Tuning a nanobody against a DUF370 protein

The target is a DUF370 domain-containing protein from Bacillales: MYVDVGFSNYVEANKIVTISRPDSSPIRRMAQKAKEEGRYIDLTQGKKTRSVIVSSDQKGTIIIGSAVQTSTIISRLDRARAKYDSASIGEIKTLELIGEGSSEQ

The starting nanobody, numbered sequentially along its chain, is: QVQLQESGGGLEQPGGSLRLSCATSGVSLDRALMGWYRQAPGKQRELVATFLSPRFTDYADFVEGRFTISRDNAKNTVYLQMNGLRPEDTAVYYCHANFLSVRRGRILDYWGQGTQVTVSS

The predicted pose of the binder on its target:
Amino acid sequence: MYVDVGFSNYVEANKIVTISRPDSSPIRRMAQKAKEEGRYIDLTQGKKTRSVIVSSDQKGTIIIGSAVQTSTIISRLDRARAKYDSASIGEIKTLELIGEGSSEQ
Amino acid sequence: QVQLQESGGGLEQPGGSLRLSCATSGVSLDRALMGWYRQAPGKQRELVATFLSPRFTDYADFVEGRFTISRDNAKNTVYLQMNGLRPEDTAVYYCHANFLSVRRGRILDYWGQGTQVTVSS
Repeated sequence: MYVDVGFSNYVEANKIVTISRPDSSPIRRMAQKAKEEGRYIDLTQGKKTRSVIVSSDQKGTIIIGSAVQTSTIISRLDRARAKYDSASIGEIKTLELIGEGSSEQ
Repeated sequence: QVQLQESGGGLEQPGGSLRLSCATSGVSLDRALMGWYRQAPGKQRELVATFLSPRFTDYADFVEGRFTISRDNAKNTVYLQMNGLRPEDTAVYYCHANFLSVRRGRILDYWGQGTQVTVSS
């Protein structure tokens, strides 16, 4: 499942750790460190950065700068999940175990 | 249900050491941005340290190399090793988890209840 983070650049949703405004203190510092280490991807095409996406996989952590607002990316994720649920239920069960799913017990 | 429980605070002398622990449940530590914050009386809460992965940690400038954040996945615990304690480190220390819940379509934030660190002057 993928989400457009601006200019038809797609990020795999299950690799996203968090999405934040760029002025958040921990995110600002992480973005700076990622730039210094060559692990920052600027997808703004020169526009103002409106969100920062923290992505992680088995190769490591990538920080992504986007010109799309955080709320818009989250809305796109919600639509993509609704569409994905109707098409493939088995692959979605793994995502339901993340962090909050135990509250039903 | 996500729970964060801090422990390890207490009274210490200047130059002393403490290790804070944040026991977690309901959080996948590999998929969360973990952090320690502190709040002294009458002041705003401020970031102390963040942990995303063993190779991606960060510290506030005032830490000056004295504190180390770490994670033990087998114990579902995040630590803050505090060395070289100073009276200005006196505060309530909070554990924090921040992550995307794909199921809920939301960015979630959870806080522990806090643990008091007091460094005598």

Every structure described here, like every gain, loss and neutral result, is a computational estimate rather than a measurement.

The first variant, T50->Y/L108->N, comes out far behind the starting nanobody in the prediction. The binder's T50, in CDR2, only brushes the target's P26 and M30, while L108 in CDR3 has no consistent partner. With both swaps, the nanobody cannot be placed reliably on the target. Tyrosine may be too bulky here, but this pair alone cannot separate the two effects. The starting sequence remains the working design.

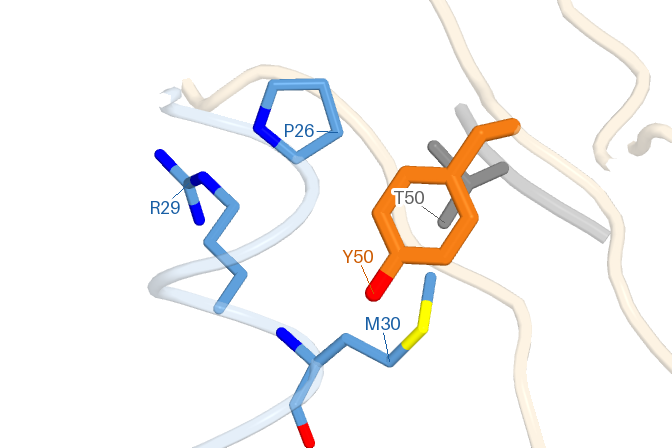
The T50->Y swap, with the old side chain in gray, the new one in orange, and target residues P26, R29 and M30 in blue. The close-ups each come from a single predicted structure, whose polar contacts are dashed; the text counts only contacts that most of the models share.

D58->L, in CDR2, is predicted to be deleterious. The aspartate lies against the target's R29. Leucine keeps that contact and also reaches the target's P26 and M30, though the binder's F56 loses touch with target A34. The added nonpolar contact probably does not make up for removing a negative charge beside an arginine.

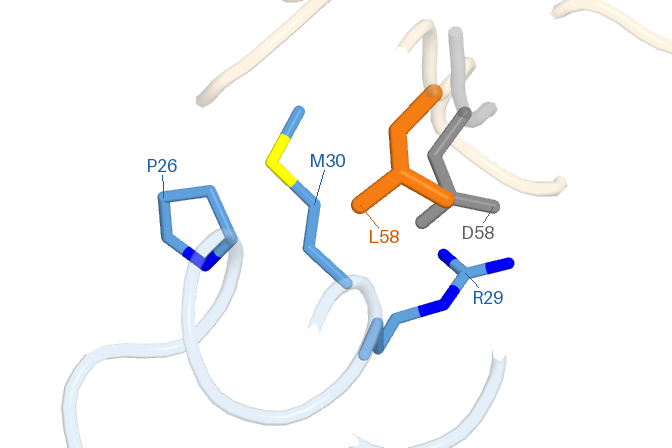
D58->L with target residues P26, R29 and M30.

L33->M/R55->S gives a predicted gain and becomes the working design. In CDR1, L33 rests on the target's M30, whereas the longer, more flexible methionine reaches target T18, P26 and I27. In CDR2, R55 only grazes the target's K33 and R39, while serine makes a backbone hydrogen bond to that same R39. The binder's L52 gives up its contact with target V17. A better fit at 33 and less positive charge near basic residues are both plausible benefits, but neither swap is tested alone.

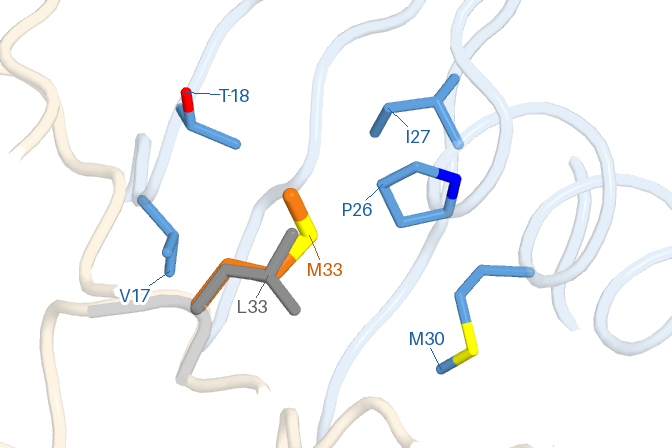
L33->M among target residues V17, T18, P26, I27 and M30.

The CDR3 pair F99->D/L100->I brings a large predicted loss against this new working design. F99 sits lightly against the target's V17 and T18. L100 packs against target I16 and L77, and its backbone hydrogen bonds to the backbone of target V17. The variant yields no trustworthy complex to inspect. Replacing an aromatic ring with a charge could unsettle the loop, as could moving a side-chain branch closer to that backbone pairing.

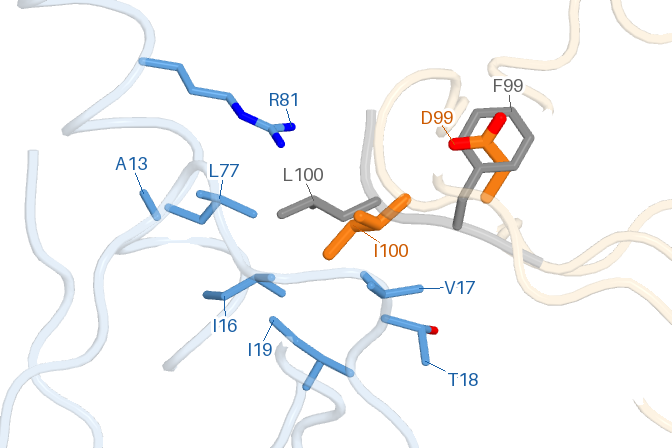
F99->D/L100->I with target residues including I16, V17, T18 and L77.

With S53->G in CDR2, the nanobody falls far behind in the prediction. Serine has only a faint contact with the target's T61, and glycine an equally faint one with target S56. The larger changes are elsewhere: the binder's M33 loses target P26 and its F56 loses target A34 and T61, although its L52 recovers target V17. Glycine's extra backbone freedom may loosen the loop that positions F56.

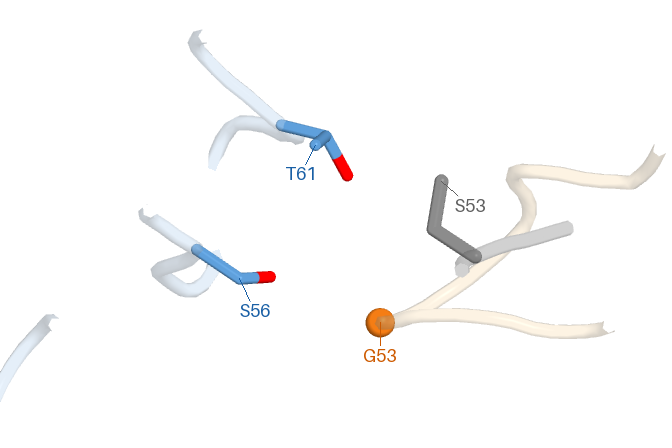
S53->G near target residues S56 and T61.

S55->L comes out behind in the prediction. The backbone hydrogen bond to the target's R39 disappears, and leucine merely skims that residue. A larger, greasy side chain seems to find little to settle against beside the charged arginine.

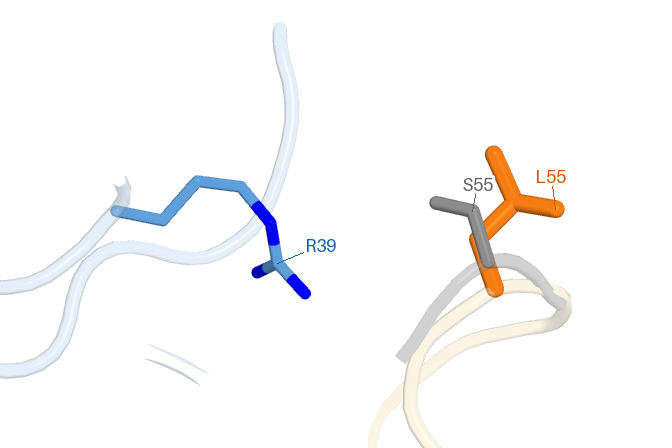
S55->L beside target residue R39.

L52->F, also in CDR2, is predicted to be strongly deleterious. Leucine nestles among the target's M30, V54 and T61, and phenylalanine no longer meets V54. The binder's S53 gains a hydrogen bond to target T61, but its M33 comes off target P26 and its D58 off target M30. The rigid ring probably fits this patch poorly and shifts its neighbors.

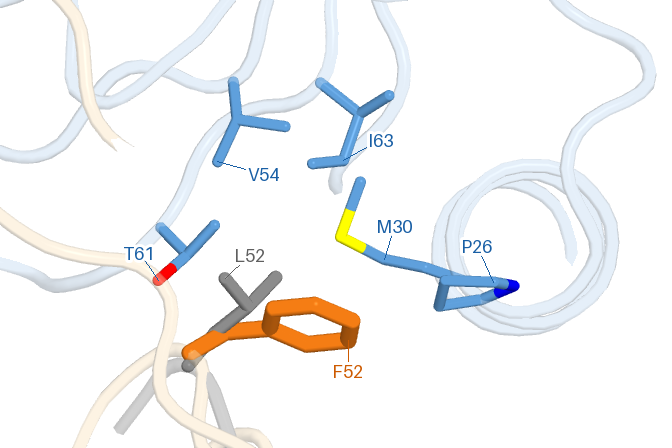
L52->F with target residues P26, M30, V54, T61 and I63.

In CDR1, R31->L produces a large predicted loss. Arginine donates a hydrogen bond to the backbone of the target's N14. Leucine's side chain cannot do that, and it makes only glancing contact with target N14 and V17, so the swap appears to surrender a polar anchor for very little packing.

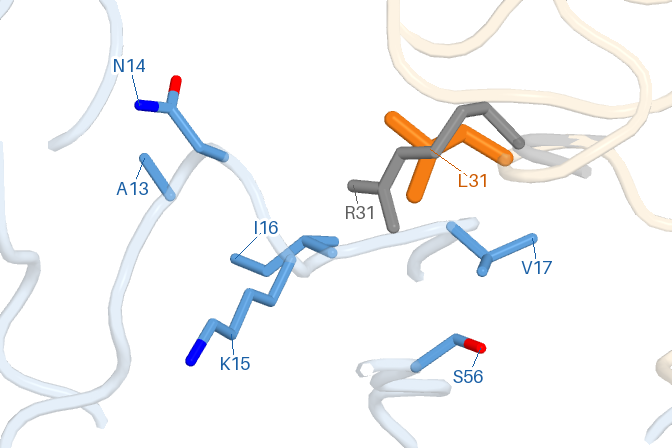
R31->L alongside target residues A13 through V17 and S56.

T50->Y, now on its own, lands far behind the working design in the prediction. Threonine here packs against the target's M30, and with tyrosine no dependable binding arrangement emerges. This swap is therefore damaging even without L108->N, most likely because there is too little room for the ring.

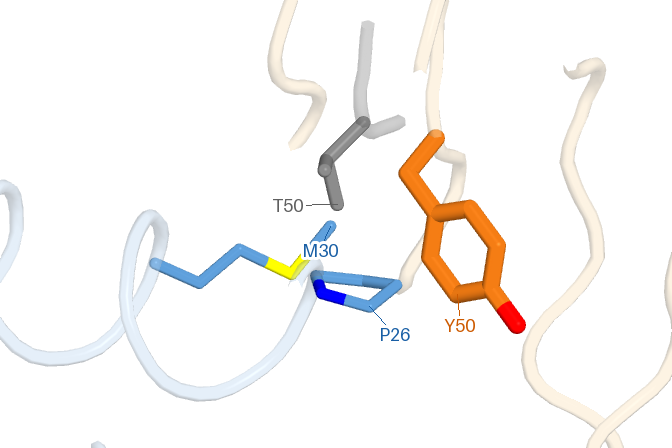
T50->Y next to target residues P26 and M30.

A32->P in CDR1 is predicted to be highly deleterious. Alanine is only just in contact with the target's V17, and the proline variant has no reliable modelled complex, so the contacts say little about why. Proline restricts the backbone and removes its amide hydrogen, which could distort the loop.

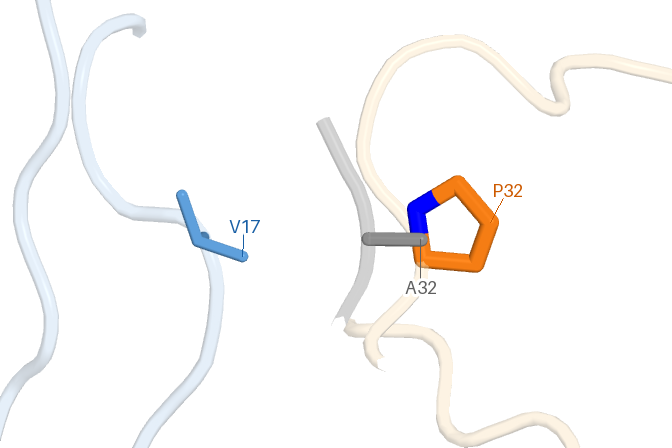
A32->P beside target residue V17.

R31->M comes out ahead in the prediction and joins the working design. The hydrogen bond to the backbone of target N14 is lost, as it is with leucine, but methionine packs against the target's K15 and V17. That bond is evidently replaceable. A long, unbranched side chain can probably lie along this surface in a way that the shorter, forked leucine cannot.

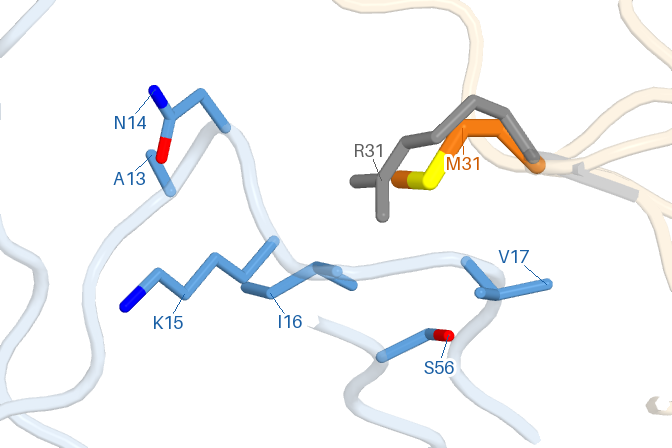
R31->M alongside target residues A13 through V17 and S56.

V102->I, in CDR3, is predicted to be neutral, so valine stays. Valine lightly touches the target's M1 and R81, while isoleucine packs against target N14 and makes a backbone hydrogen bond to target R81. The contacts look closer, and they do not explain why no benefit follows.

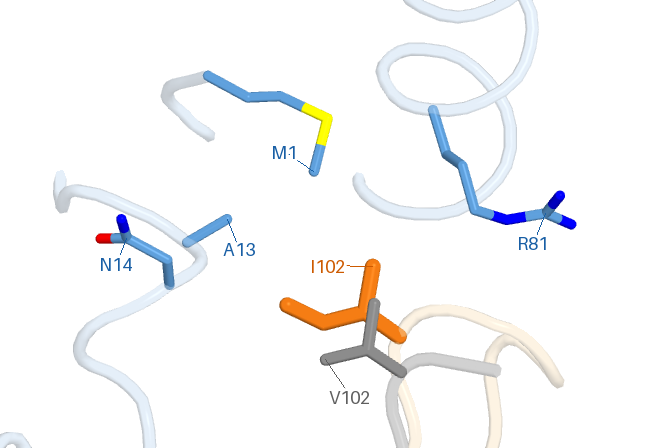
V102->I with target residues M1, A13, N14 and R81.

A large predicted loss follows T50->S. Without threonine's methyl group, the packing against target M30 fades to a light touch on target P26 and M30. The binder's M33 also loses target P26, and its S55 loses the hydrogen bond to target R39. Taken with the tyrosine result, this suggests a snug site that serine underfills and a ring overfills.

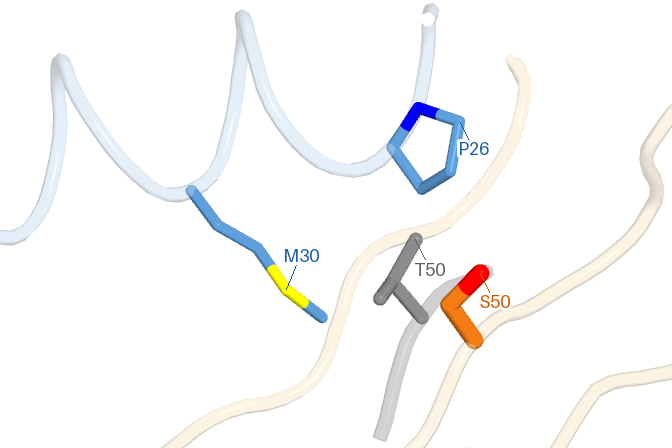
T50->S next to target residues P26 and M30.

S55->G comes out about level in the prediction, and the working design keeps serine. Glycine loses the backbone hydrogen bond to target R39 and has no lasting contact of its own, while the binder's S53 picks up a hydrogen bond to target T61. That exchange may compensate. Since glycine is tolerated and leucine is not, small size may matter more here than the particular bond.

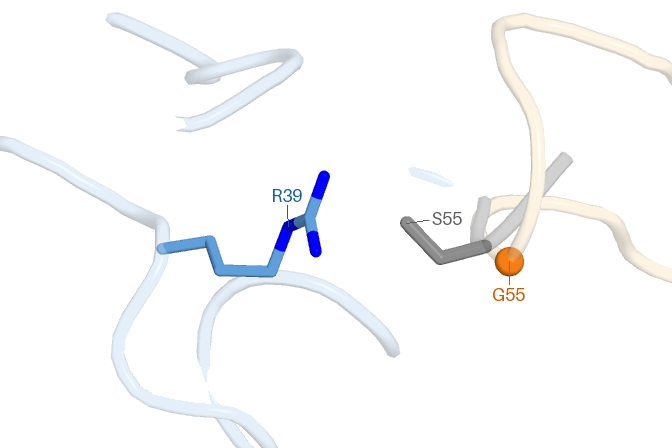
S55->G beside target residue R39.

The prediction puts A32->F far behind. In place of alanine's marginal contact with target V17, there is no convincing placement of the nanobody at all. With proline also faring badly, alanine seems to be valuable for letting CDR1 keep its shape in limited space.

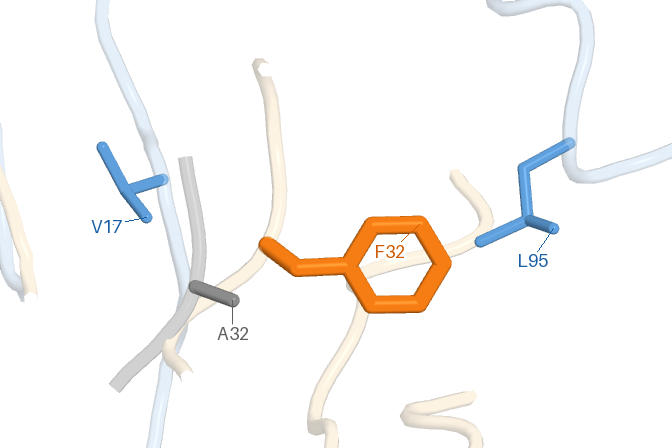
A32->F with target residues V17 and L95.

I107->K, in CDR3, is predicted to be severely deleterious. Isoleucine covers a largely nonpolar patch formed by the target's T18, I19 and I74, and the lysine variant cannot be positioned with confidence. Burying a charge against those side chains would be costly, which is the likely explanation.

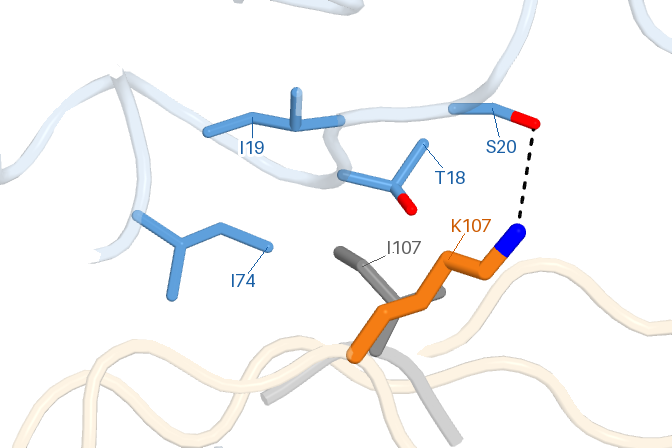
I107->K among target residues T18, I19, S20 and I74.

D58->E gives a large predicted loss. In the working design, aspartate packs against the target's R29 and M30 and forms a salt bridge with that arginine. Glutamate, one carbon longer, keeps the packing but pairs with target K33 instead. The binder's S55 loses its bond to target R39, while its M33 gains target M30 and its T50 gains target P26. Together with the leucine result, this suggests that the site needs both a negative charge and the reach that suits target R29.

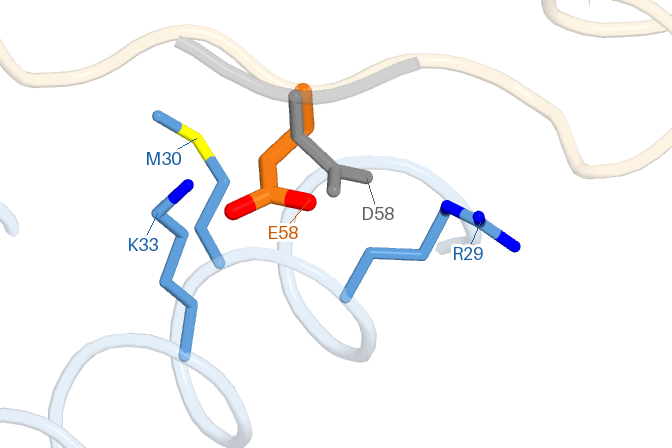
D58->E with target residues R29, M30 and K33.

G105->A, in CDR3, is predicted to be beneficial and is kept. Glycine scarcely reaches the target's I74, whereas alanine packs against target D78. The added methyl group probably fills a small gap, and it may also steady the loop.

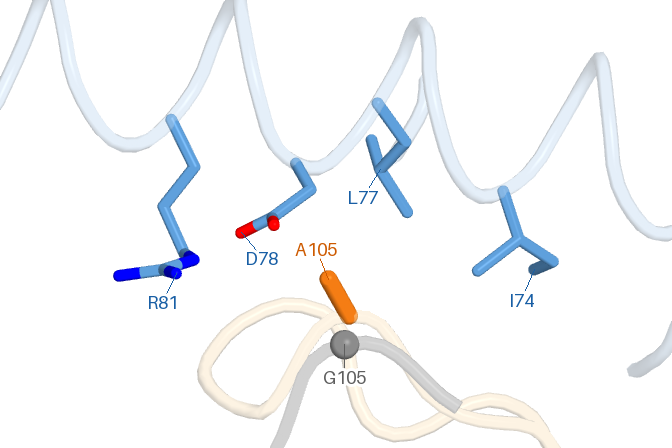
G105->A near target residues I74, L77, D78 and R81.

The best design overall carries R31->M/L33->M/R55->S/G105->A. It comes out far ahead of the starting nanobody in the prediction, and its interface is modelled with confidence.

Its sequence is: QVQLQESGGGLEQPGGSLRLSCATSGVSLDMAMMGWYRQAPGKQRELVATFLSPSFTDYADFVEGRFTISRDNAKNTVYLQMNGLRPEDTAVYYCHANFLSVRRARILDYWGQGTQVTVSS

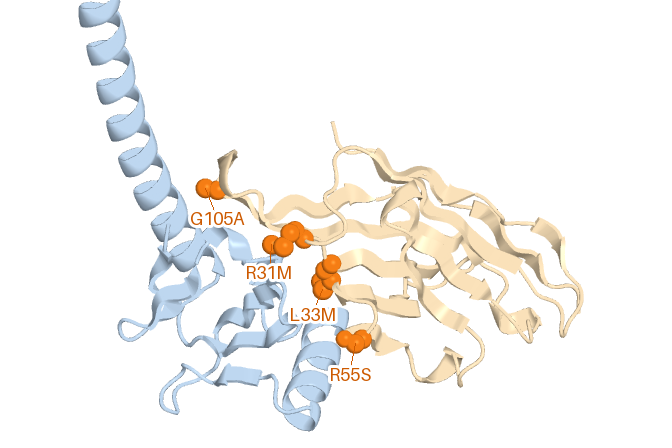
The whole final complex, with the target in pale blue, the binder in pale orange and the side chains that differ from the start as orange spheres.

Against this target, the predictions favor closely fitted, mostly nonpolar side chains. In CDR2, the binder's T50, L52 and F56 gather around target M30, with threonine and leucine preferred over the alternatives tried. In CDR1, flexible methionines at 31 and 33 reach target K15 and V17, and target T18, P26 and I27, respectively, though the gain at 33 cannot be separated from the swap at 55. In CDR3, L100 and I107 cover the hydrophobic surface around target I16, I19, I74 and L77, and a small alanine at 105 extends the packing to target D78.

Polar contacts frame this modelled core. The binder's D58 and framework D61 form salt bridges with target R29, its N98 hydrogen bonds to target T18, and its L100 pairs backbones with target V17. The predictions favor keeping aspartate at 58, alanine at 32, serine at 53 and something small at 55. They disfavor aromatic rings at 32, 50 and 52, proline at 32, leucine at 31, a trimmed side chain at 50 and lysine at 107. Even swaps that look conservative can bring large predicted losses here, so length and shape deserve as much attention as chemical class.